Antibody variants against Protein yippee-like 1

Target, Protein yippee-like 1 from Theria: MVKMTKSKTFQAYLPHCHRTYSCIHCRAHLANHDELISKSFQGSQGRAYLFNSVVNVGCGPAEERVLLTGLHAVADIYCENCKTTLGWKYEHAFESSQKYKEGKFIIELAHMIKDNGW

Starting antibody Fv, numbered sequentially along each chain: VH: EVQLVQSGAEVKKPGSSVKVSCKASGGNFRRSYISWVRQAPGQGLEWMGAIIVRFDVTNYAQKFQGRVTITADESTSTAYMELSSLRSEDTAVYYCARSWYSETHIEYWGQGTLVTVSS VL: NFMLTQPHSVSESPGKTVTISCTRSSGSITDNDVQWYQQRPGSAPTTVIYENSERASGVPDRFSGSIDSSSNSASLTISGLKTEDEADYYCQSNVPDTIIMIFGGGTKLTVL

Predicted complex (target, then binder):
């Protein structure tokens, strides 16, 4: 098992004219709707969205887990501002059909709200 | 206005391949999820696979594993589906279909391309 | 993966109401959004309902979609039936945690 160092997500301003998802607890910007890949995911607290990129998000260490779609290395992610749990980042997918998830972020709907531009 | 215009009907022999094109106009092609869905005569809709154009990622239904290849050319705003080792049961209308920013629902369908496989 | 099961055919008279069911075989119908497509003979499908209950642009409000978690199913309801509603109808959802689409087997609606 390979442990990855905690990485910083780049702190970014999301323009107010973009459709934005924000942390439900502290309103920090998390993602631009234009970076949404899929709404068809599930987390422990219900539906989740897969994003190509996110902002203001910190990552924990990656760990191998057997998921519904096979073996993956994933890292839990949290809001950098308030430290609430958000979802996970896919670090590695062992099945070739799942490789498109690598480097992508899951945020559970329970942890975010639609904020600007909606 | 988004339009999807597919290449014309084809007649093929068993064992050969077919490549169907799907030219998109309007909207932002790069932000497309393009699915290929076929329909055999008198049958229902069958998802074959898709490409997420922005991320150049493909996914295929297990039934077509090893026989289907889906590609996209951003310079011409055109998606392609190639199906190899054709059999008579591959006779169907092949549709391309486009989703915006998400793969949860199809907003636009191409007109369909009839592929007939006969000896 | 799961299956989406629809009745093979339904029929009803003009002016009446019909409901087409779409039952999910495993997992919860609420896990992923359900879409509905209409296909008239000789034509490409068109989207009627998306995100369980939202009507596509230009679709009359006599078309409605709903979810019933207790029966693990989605329904397309068409009120005030017109002869032009005669078509095949397909439900569709996604395999959880993937980008794979699943279509129901289709329902032929006959307006008598």
């Amino acid at each position: 098992m390979v442990k990855m160092t905690k990485s910083k997500t780049f702190q970014a301003y999301l323009p107010h004219c973009h459709r934005t998802y924000s942390c439900i607890h502290c309103r920090a910007h998390l993602a631009n709707h234009d970076e949404l890949i899929s709404k068809s995911f599930q987390g422990s607290q219900g539906r989740a969205y897969l994003f190509n990129s996110v902002v203001n998000v910190g990552c924990g260490p990656a760990e191998e887990r057997v998921l519904l779609t096979g073996l993956h290395a994933v890292a839990d992610i949290y809001c950098e501002n308030c430290k609430t749990t958000l979802g996970w980042k896919y670090e590695h997918a062992f099945e070739s059909s799942q490789k498109y998830k690598e480097g992508k972020f899951i945020i559970e709907l329970a942890h975010m709200i639609k904020d600007n531009g909606w | 206005e988004v339009q999807l215009v597919q290449s014309g009907a084809e007649v093929k022999k068993p064992g050969s391949s077919v490549k169907v094109s799907c030219k998109a106009s309007g909207g932002n092609f790069r932000r497309s999820y393009i699915s290929w869905v076929r329909q055999a005569p008198g049958q229902g809709l069958e998802w074959m696979g898709a490409i997420i154009v922005r991320f150049d990622v493909t996914n295929y239904a297990q039934k077509f594993q090893g026989r289907v290849t889906i590609t996209a050319d951003e310079s011409t705003s055109t998606a392609y589906m190639e199906l190899s080792s054709l059999r008579s049961e591959d006779t169907a209308v092949y549709y391309c279909a486009r989703s915006w920013y998400s793969e949860t629902h199809i907003e636009y369908w191409g007109q369909g391309t009839l592929v007939t496989v006969s000896s | 993966n799961f299956m989406l099961t629809q009745p093979h055919s339904v029929s009803e008279s003009p002016g009446k109401t019909v409901t087409i069911s779409c039952t999910r075989s495993s997992g919860s119908i609420t896990d992923n959004d359900v879409q509905w497509y209409q296909q008239r003979p000789g034509s490409a499908p068109t989207t009627v309902i998306y995100e369980n209950s939202e009507r596509a642009s230009g679709v009359p409000d006599r078309f409605s979609g709903s979810i019933d978690s207790s029966s693990n199913s989605a329904s397309l309801t068409i009120s005030g039936l017109k002869t032009e509603d005669e078509a095949d109808y397909y439900c569709q959802s996604n395999v959880p945690d993937t980008i794979i689409m699943i279509f129901g087997g289709g329902t032929k609606l006959t307006v008598l």

All structures and changes in binding described here are predicted rather than measured.

Step 1. The swap VH F55H, in CDR-H2, is predicted to be tolerated, with little change in binding. VH Phe55 lies against target Ile37 and Asn52, whereas the smaller, more polar histidine keeps only the Asn52 contact. Elsewhere, the backbone of VL Ile99 gains a hydrogen bond to target Tyr100, which may offset the loss. The starting design remains the best design so far.

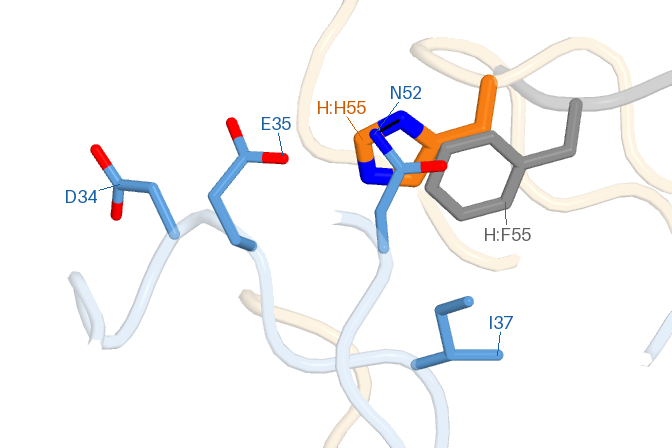
VH F55H is shown with the old side chain in gray, the new one in orange, and target Asp34, Glu35, Ile37 and Asn52 in blue. These views use one predicted model apiece and draw its polar contacts as dashes; the discussion ignores those that don't recur across predictions.

Step 2. Together, VH T104D + VL D33R are predicted to be neutral. In CDR-H3, VH Thr104 rests against target Lys39, while its aspartate replacement hydrogen-bonds to target Ser40. In CDR-L1, the salt bridge from VL Asp33 to target Arg47 gives way to an arginine near a like charge. That is normally unfavorable, but new hydrogen bonds, including VL Asn94 to target Ser40 and the VL Ile99 backbone to target Tyr100, may compensate. Neither swap is kept.

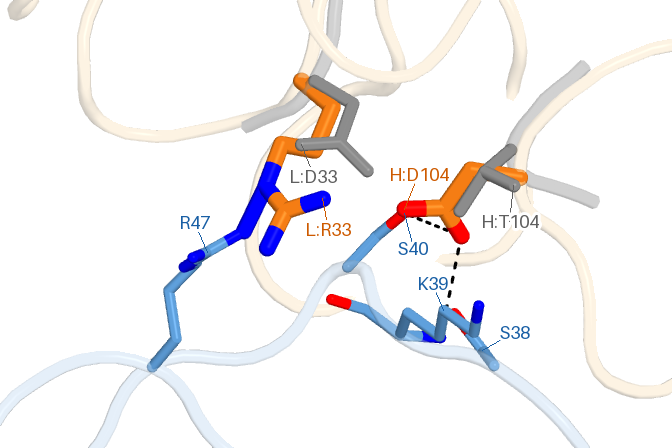
VH T104D + VL D33R are shown with target Ser38, Lys39, Ser40 and Arg47.

Step 3. VH Y101R + VL D33E + VL D97N leave predicted binding about where it was. VH position 101 only grazes the target with either side chain, and VL Glu33 preserves the salt bridge to target Arg47. In CDR-L3, VL Asp97 contacts target Phe41, hydrogen-bonds through its backbone to target Ser40 and Lys101, and bonds through its side chain to the backbone of target Gln42. Asparagine reproduces all of this, suggesting that shape and hydrogen bonding matter more here than charge. The swaps are not carried forward.

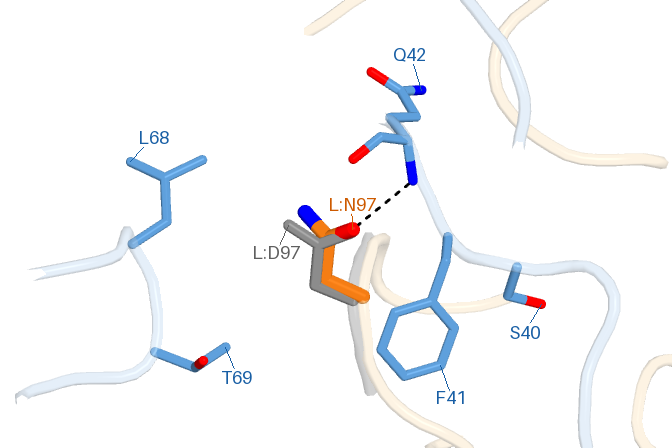
VL D97N is shown with target Ser40, Phe41, Gln42, Leu68 and Thr69.

Step 4. On its own, VH T104V is predicted to be tolerated, without a gain. Valine has nearly the shape of threonine, with a methyl in place of the hydroxyl, and it too sits against target Lys39. The hydroxyl therefore seems dispensable. The best design so far is unchanged.

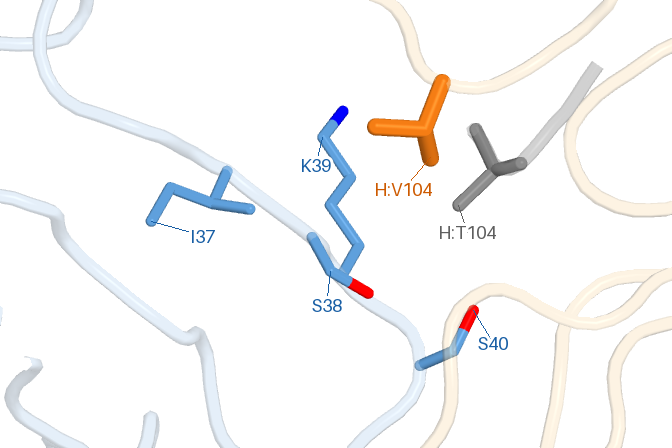
VH T104V appears beside target Ile37, Ser38, Lys39 and Ser40.

Step 5. VL D97I is predicted to be severely damaging. The variant cannot be placed reliably on the target, so there are no new contacts to compare. Isoleucine cannot make the side-chain hydrogen bond that aspartate makes to the target Gln42 backbone, and its branching near the main chain might disturb the loop, though both explanations are inferences. VL Asp97 stays.

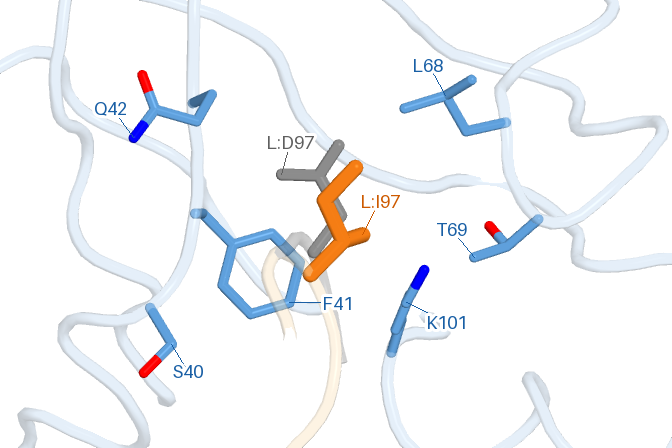
VL D97I is shown with target Ser40, Phe41, Gln42, Leu68, Thr69 and Lys101.

Step 6. The pair VH R31G + VH R54N comes out neutral in the prediction. VH Arg31, in CDR-H1, forms a salt bridge with target Asp34 and bonds to its backbone, while VH Arg54, in CDR-H2, pairs with target Glu35. Glycine makes no lasting contact, and asparagine merely brushes target Asp34. Meanwhile, VH Tyr101 gains a hydrogen bond to the target Asp34 backbone and VH Ser102 engages target His33. Either the salt bridges contribute little or CDR-H3 makes up for them. The pair is set aside.

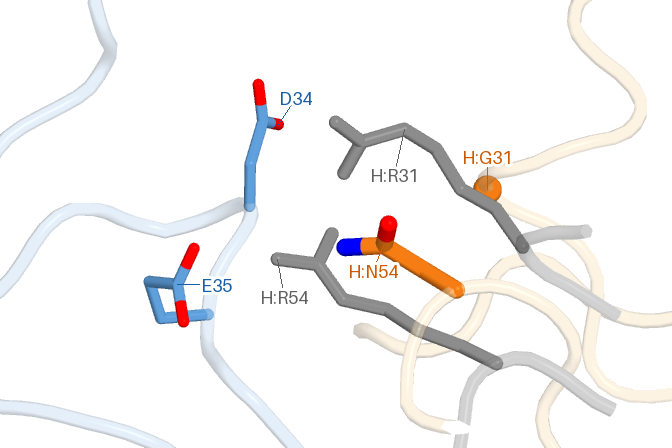
VH R31G + VH R54N are shown with target Asp34 and Glu35.

Step 7. For VL D97Y, the predicted effect is damaging. Tyrosine keeps the backbone hydrogen bonds to target Ser40 and Lys101 and lies against target Phe41, Gln42 and Leu68. However, the side-chain bond to the target Gln42 backbone disappears, as does the bond from the VL Thr30 backbone to target Arg47. The latter is also lost in neutral step 3, so the Gln42 bond or the ring's bulk is the likelier cause. The swap is dropped.

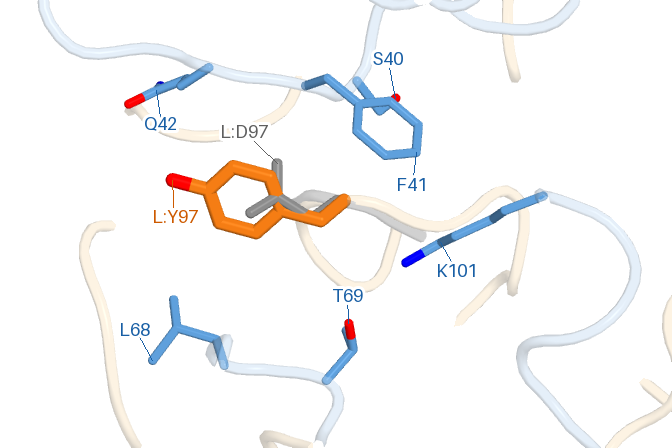
VL D97Y appears among target Ser40, Phe41, Gln42, Leu68, Thr69 and Lys101.

Step 8. Combining VH F55Y + VL D31I + VL D97R is predicted to be highly damaging. The original residues touch target Ile37 and Asn52 (VH Phe55), Gln42 (VL Asp31) and the loop from Ser40 to Gln42 (VL Asp97). No dependable model of the complex emerges for the variant. Steps 5 and 7 make VL Arg97 a plausible cause, but its effect cannot be separated from the others. None is kept.

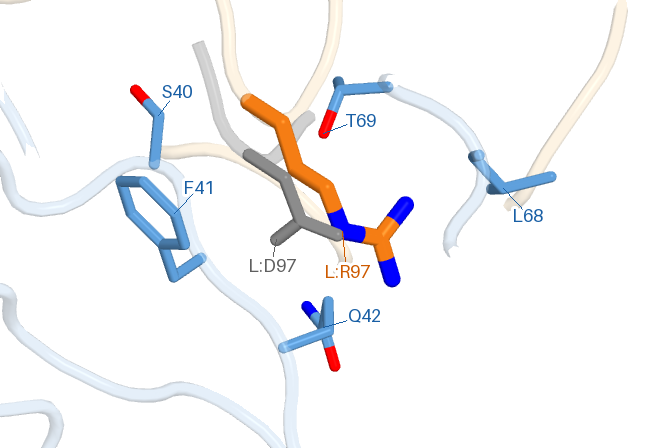
VL D97R is shown with target Ser40, Phe41, Gln42, Leu68 and Thr69.

Step 9. The single swap VL D97P is predicted to be strongly damaging, and the variant's position on the target is uncertain. Proline has no backbone NH, restricts the main chain and lacks a polar side chain. It probably suits poorly a position where aspartate bonds to target Ser40, Gln42 and Lys101 using both backbone and side chain. The starting design is still the best design so far.

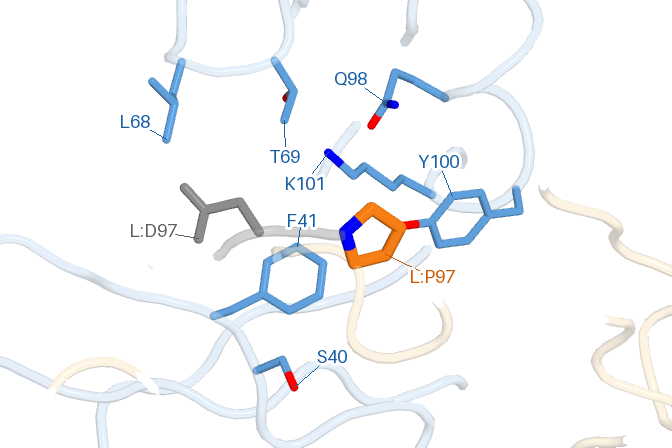
VL D97P is laid onto the earlier design's pose, with target Ser40, Phe41, Leu68, Thr69, Gln98, Tyr100 and Lys101.

Step 10. VH R31N + VL I99Y are predicted to be damaging. VH Asn31 loses the arginine's hold on target Asp34, while VL Tyr99 meets target Tyr100 as isoleucine does. The VL Thr30 bond to target Arg47 is also lost. Since removing VH Arg31 is tolerated in step 6, the larger ring may fit less well, but that step also has compensating contacts, so neither swap can be singled out. Both are discarded.

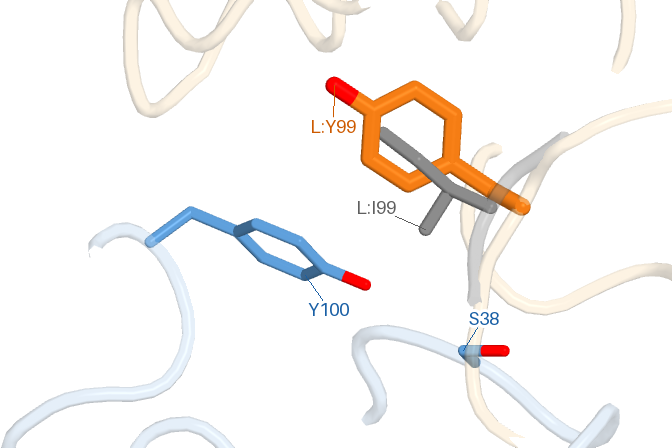
VL I99Y is shown with target Ser38 and Tyr100.

Step 11. With VL D33L + VL N94D, predicted binding is essentially unchanged. VL Leu33 trades the salt bridge with target Arg47 for simple packing against it. VL Asp94 stays against target Ser40, as asparagine does, and adds a hydrogen bond to it, while the VL Thr30 bond to target Arg47 drops out. Gains and losses may cancel, and neither swap is retained.

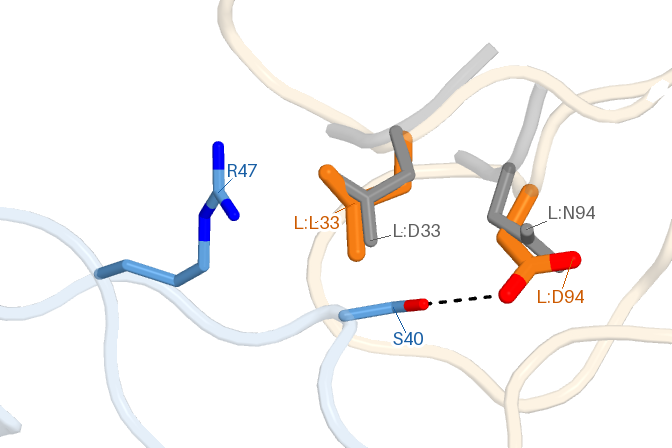
VL D33L + VL N94D appear with target Ser40 and Arg47.

Step 12. VH V57A + VL P96S are predicted to be advantageous. VH Ala57 keeps valine's contact with target Tyr100. In CDR-L3, VL Pro96 skims target Ser40, Gln42, Leu68 and Thr69, and serine skims only Ser40 and Gln42. VH Tyr33 gains a hydrogen bond to the target Ile37 backbone, while VL Thr30 loses its bond to target Arg47. Alanine might allow a closer fit, or serine might relax the loop beside VL Asp97, but neither is tested alone. This variant becomes the best design so far.

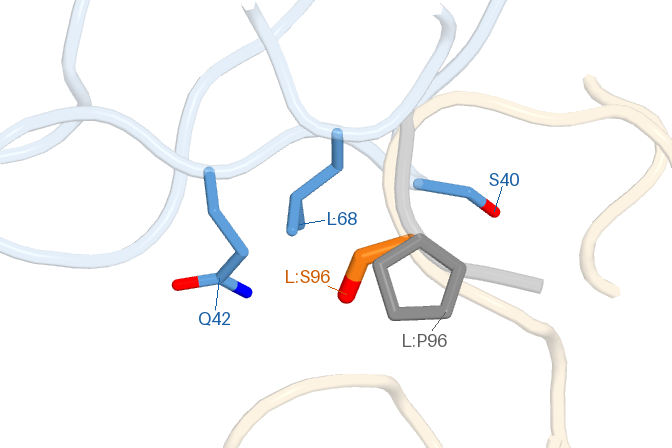
VL P96S is shown with target Ser40, Gln42 and Leu68.

Step 13. Added to that design, VH R54E is advantageous in the prediction. VH Arg54 by now makes only glancing contact with target Glu35 and Asn52, and glutamate makes no persistent contact at all. VH Ser102 newly settles against target His33. These contacts do not readily explain the gain. The swap is carried forward.

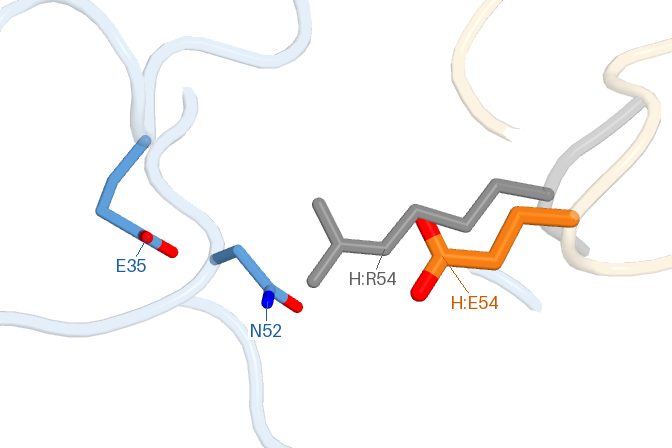
VH R54E is shown with target Glu35 and Asn52.

Step 14. Relative to the best design so far, VH Y33K + VH Y101E + VH T104D are predicted to be advantageous. VH Lys33 gives up tyrosine's bond to the target Ile37 backbone. VH Glu101 keeps contact with target Ile37 but not Leu36, which VH Ser102 takes up as it leaves target His33. VH Thr104 lies against target Ser38, whereas aspartate only grazes target Ser40. The VL Thr30 bond to target Arg47 returns. A more acidic CDR-H3 may suit nearby target Lys39, though neither new acid forms a salt bridge and no single swap can take the credit. All three are kept.

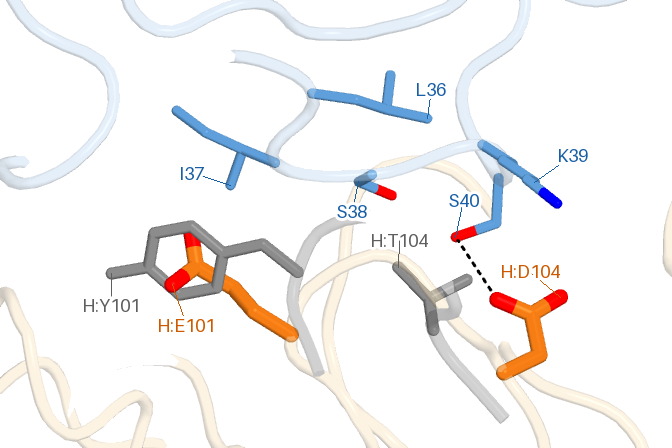
VH Y101E + VH T104D are shown with target Leu36, Ile37, Ser38, Lys39 and Ser40.

The best design overall carries VH Y33K + R54E + V57A + Y101E + T104D and VL P96S. It is predicted to bind far better than the start, and its interface is modelled with confidence.

Final design: VH: EVQLVQSGAEVKKPGSSVKVSCKASGGNFRRSKISWVRQAPGQGLEWMGAIIVEFDATNYAQKFQGRVTITADESTSTAYMELSSLRSEDTAVYYCARSWESEDHIEYWGQGTLVTVSS VL: NFMLTQPHSVSESPGKTVTISCTRSSGSITDNDVQWYQQRPGSAPTTVIYENSERASGVPDRFSGSIDSSSNSASLTISGLKTEDEADYYCQSNVSDTIIMIFGGGTKLTVL

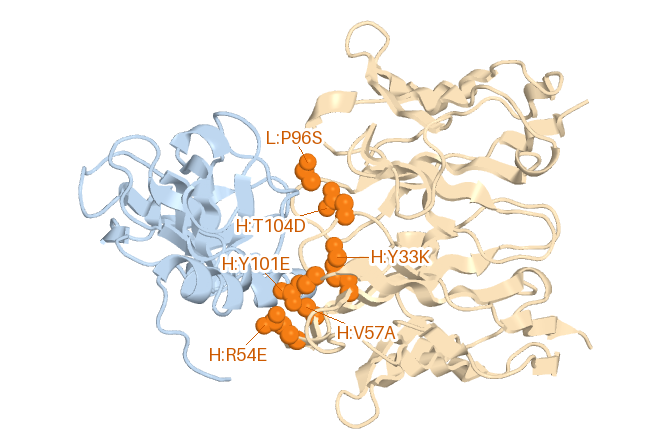
The whole final complex is shown with the target in pale blue, the binder in pale orange and the side chains that differ from the start as orange spheres.

The predictions favor, above all, a small polar side chain at VL 97, aspartate or asparagine, that can hydrogen-bond to the target loop from Ser40 to Gln42. The VL Thr30 and Asp31 backbones add bonds to target Arg47 and Gln42. Acidic residues meet the target's positive charges, VH Glu103 and VL Glu51 at Lys39 and VL Asp33 at Arg47, although the last is replaceable in the combinations tried. Nonpolar VH Ile52, Phe55 and Ala57 gather around target Tyr100, while VH Arg31, Glu101 and Ser102 cover target Asp34, Leu36 and Ile37.

The predictions also favor glutamate over arginine at VH 54, the small residues VH Ala57 and VL Ser96 as a pair, and VH Lys33, Glu101 and Asp104 as a set. They argue against combining VH Asn31 with VL Tyr99, and most clearly against isoleucine, proline or a bulky side chain at VL 97.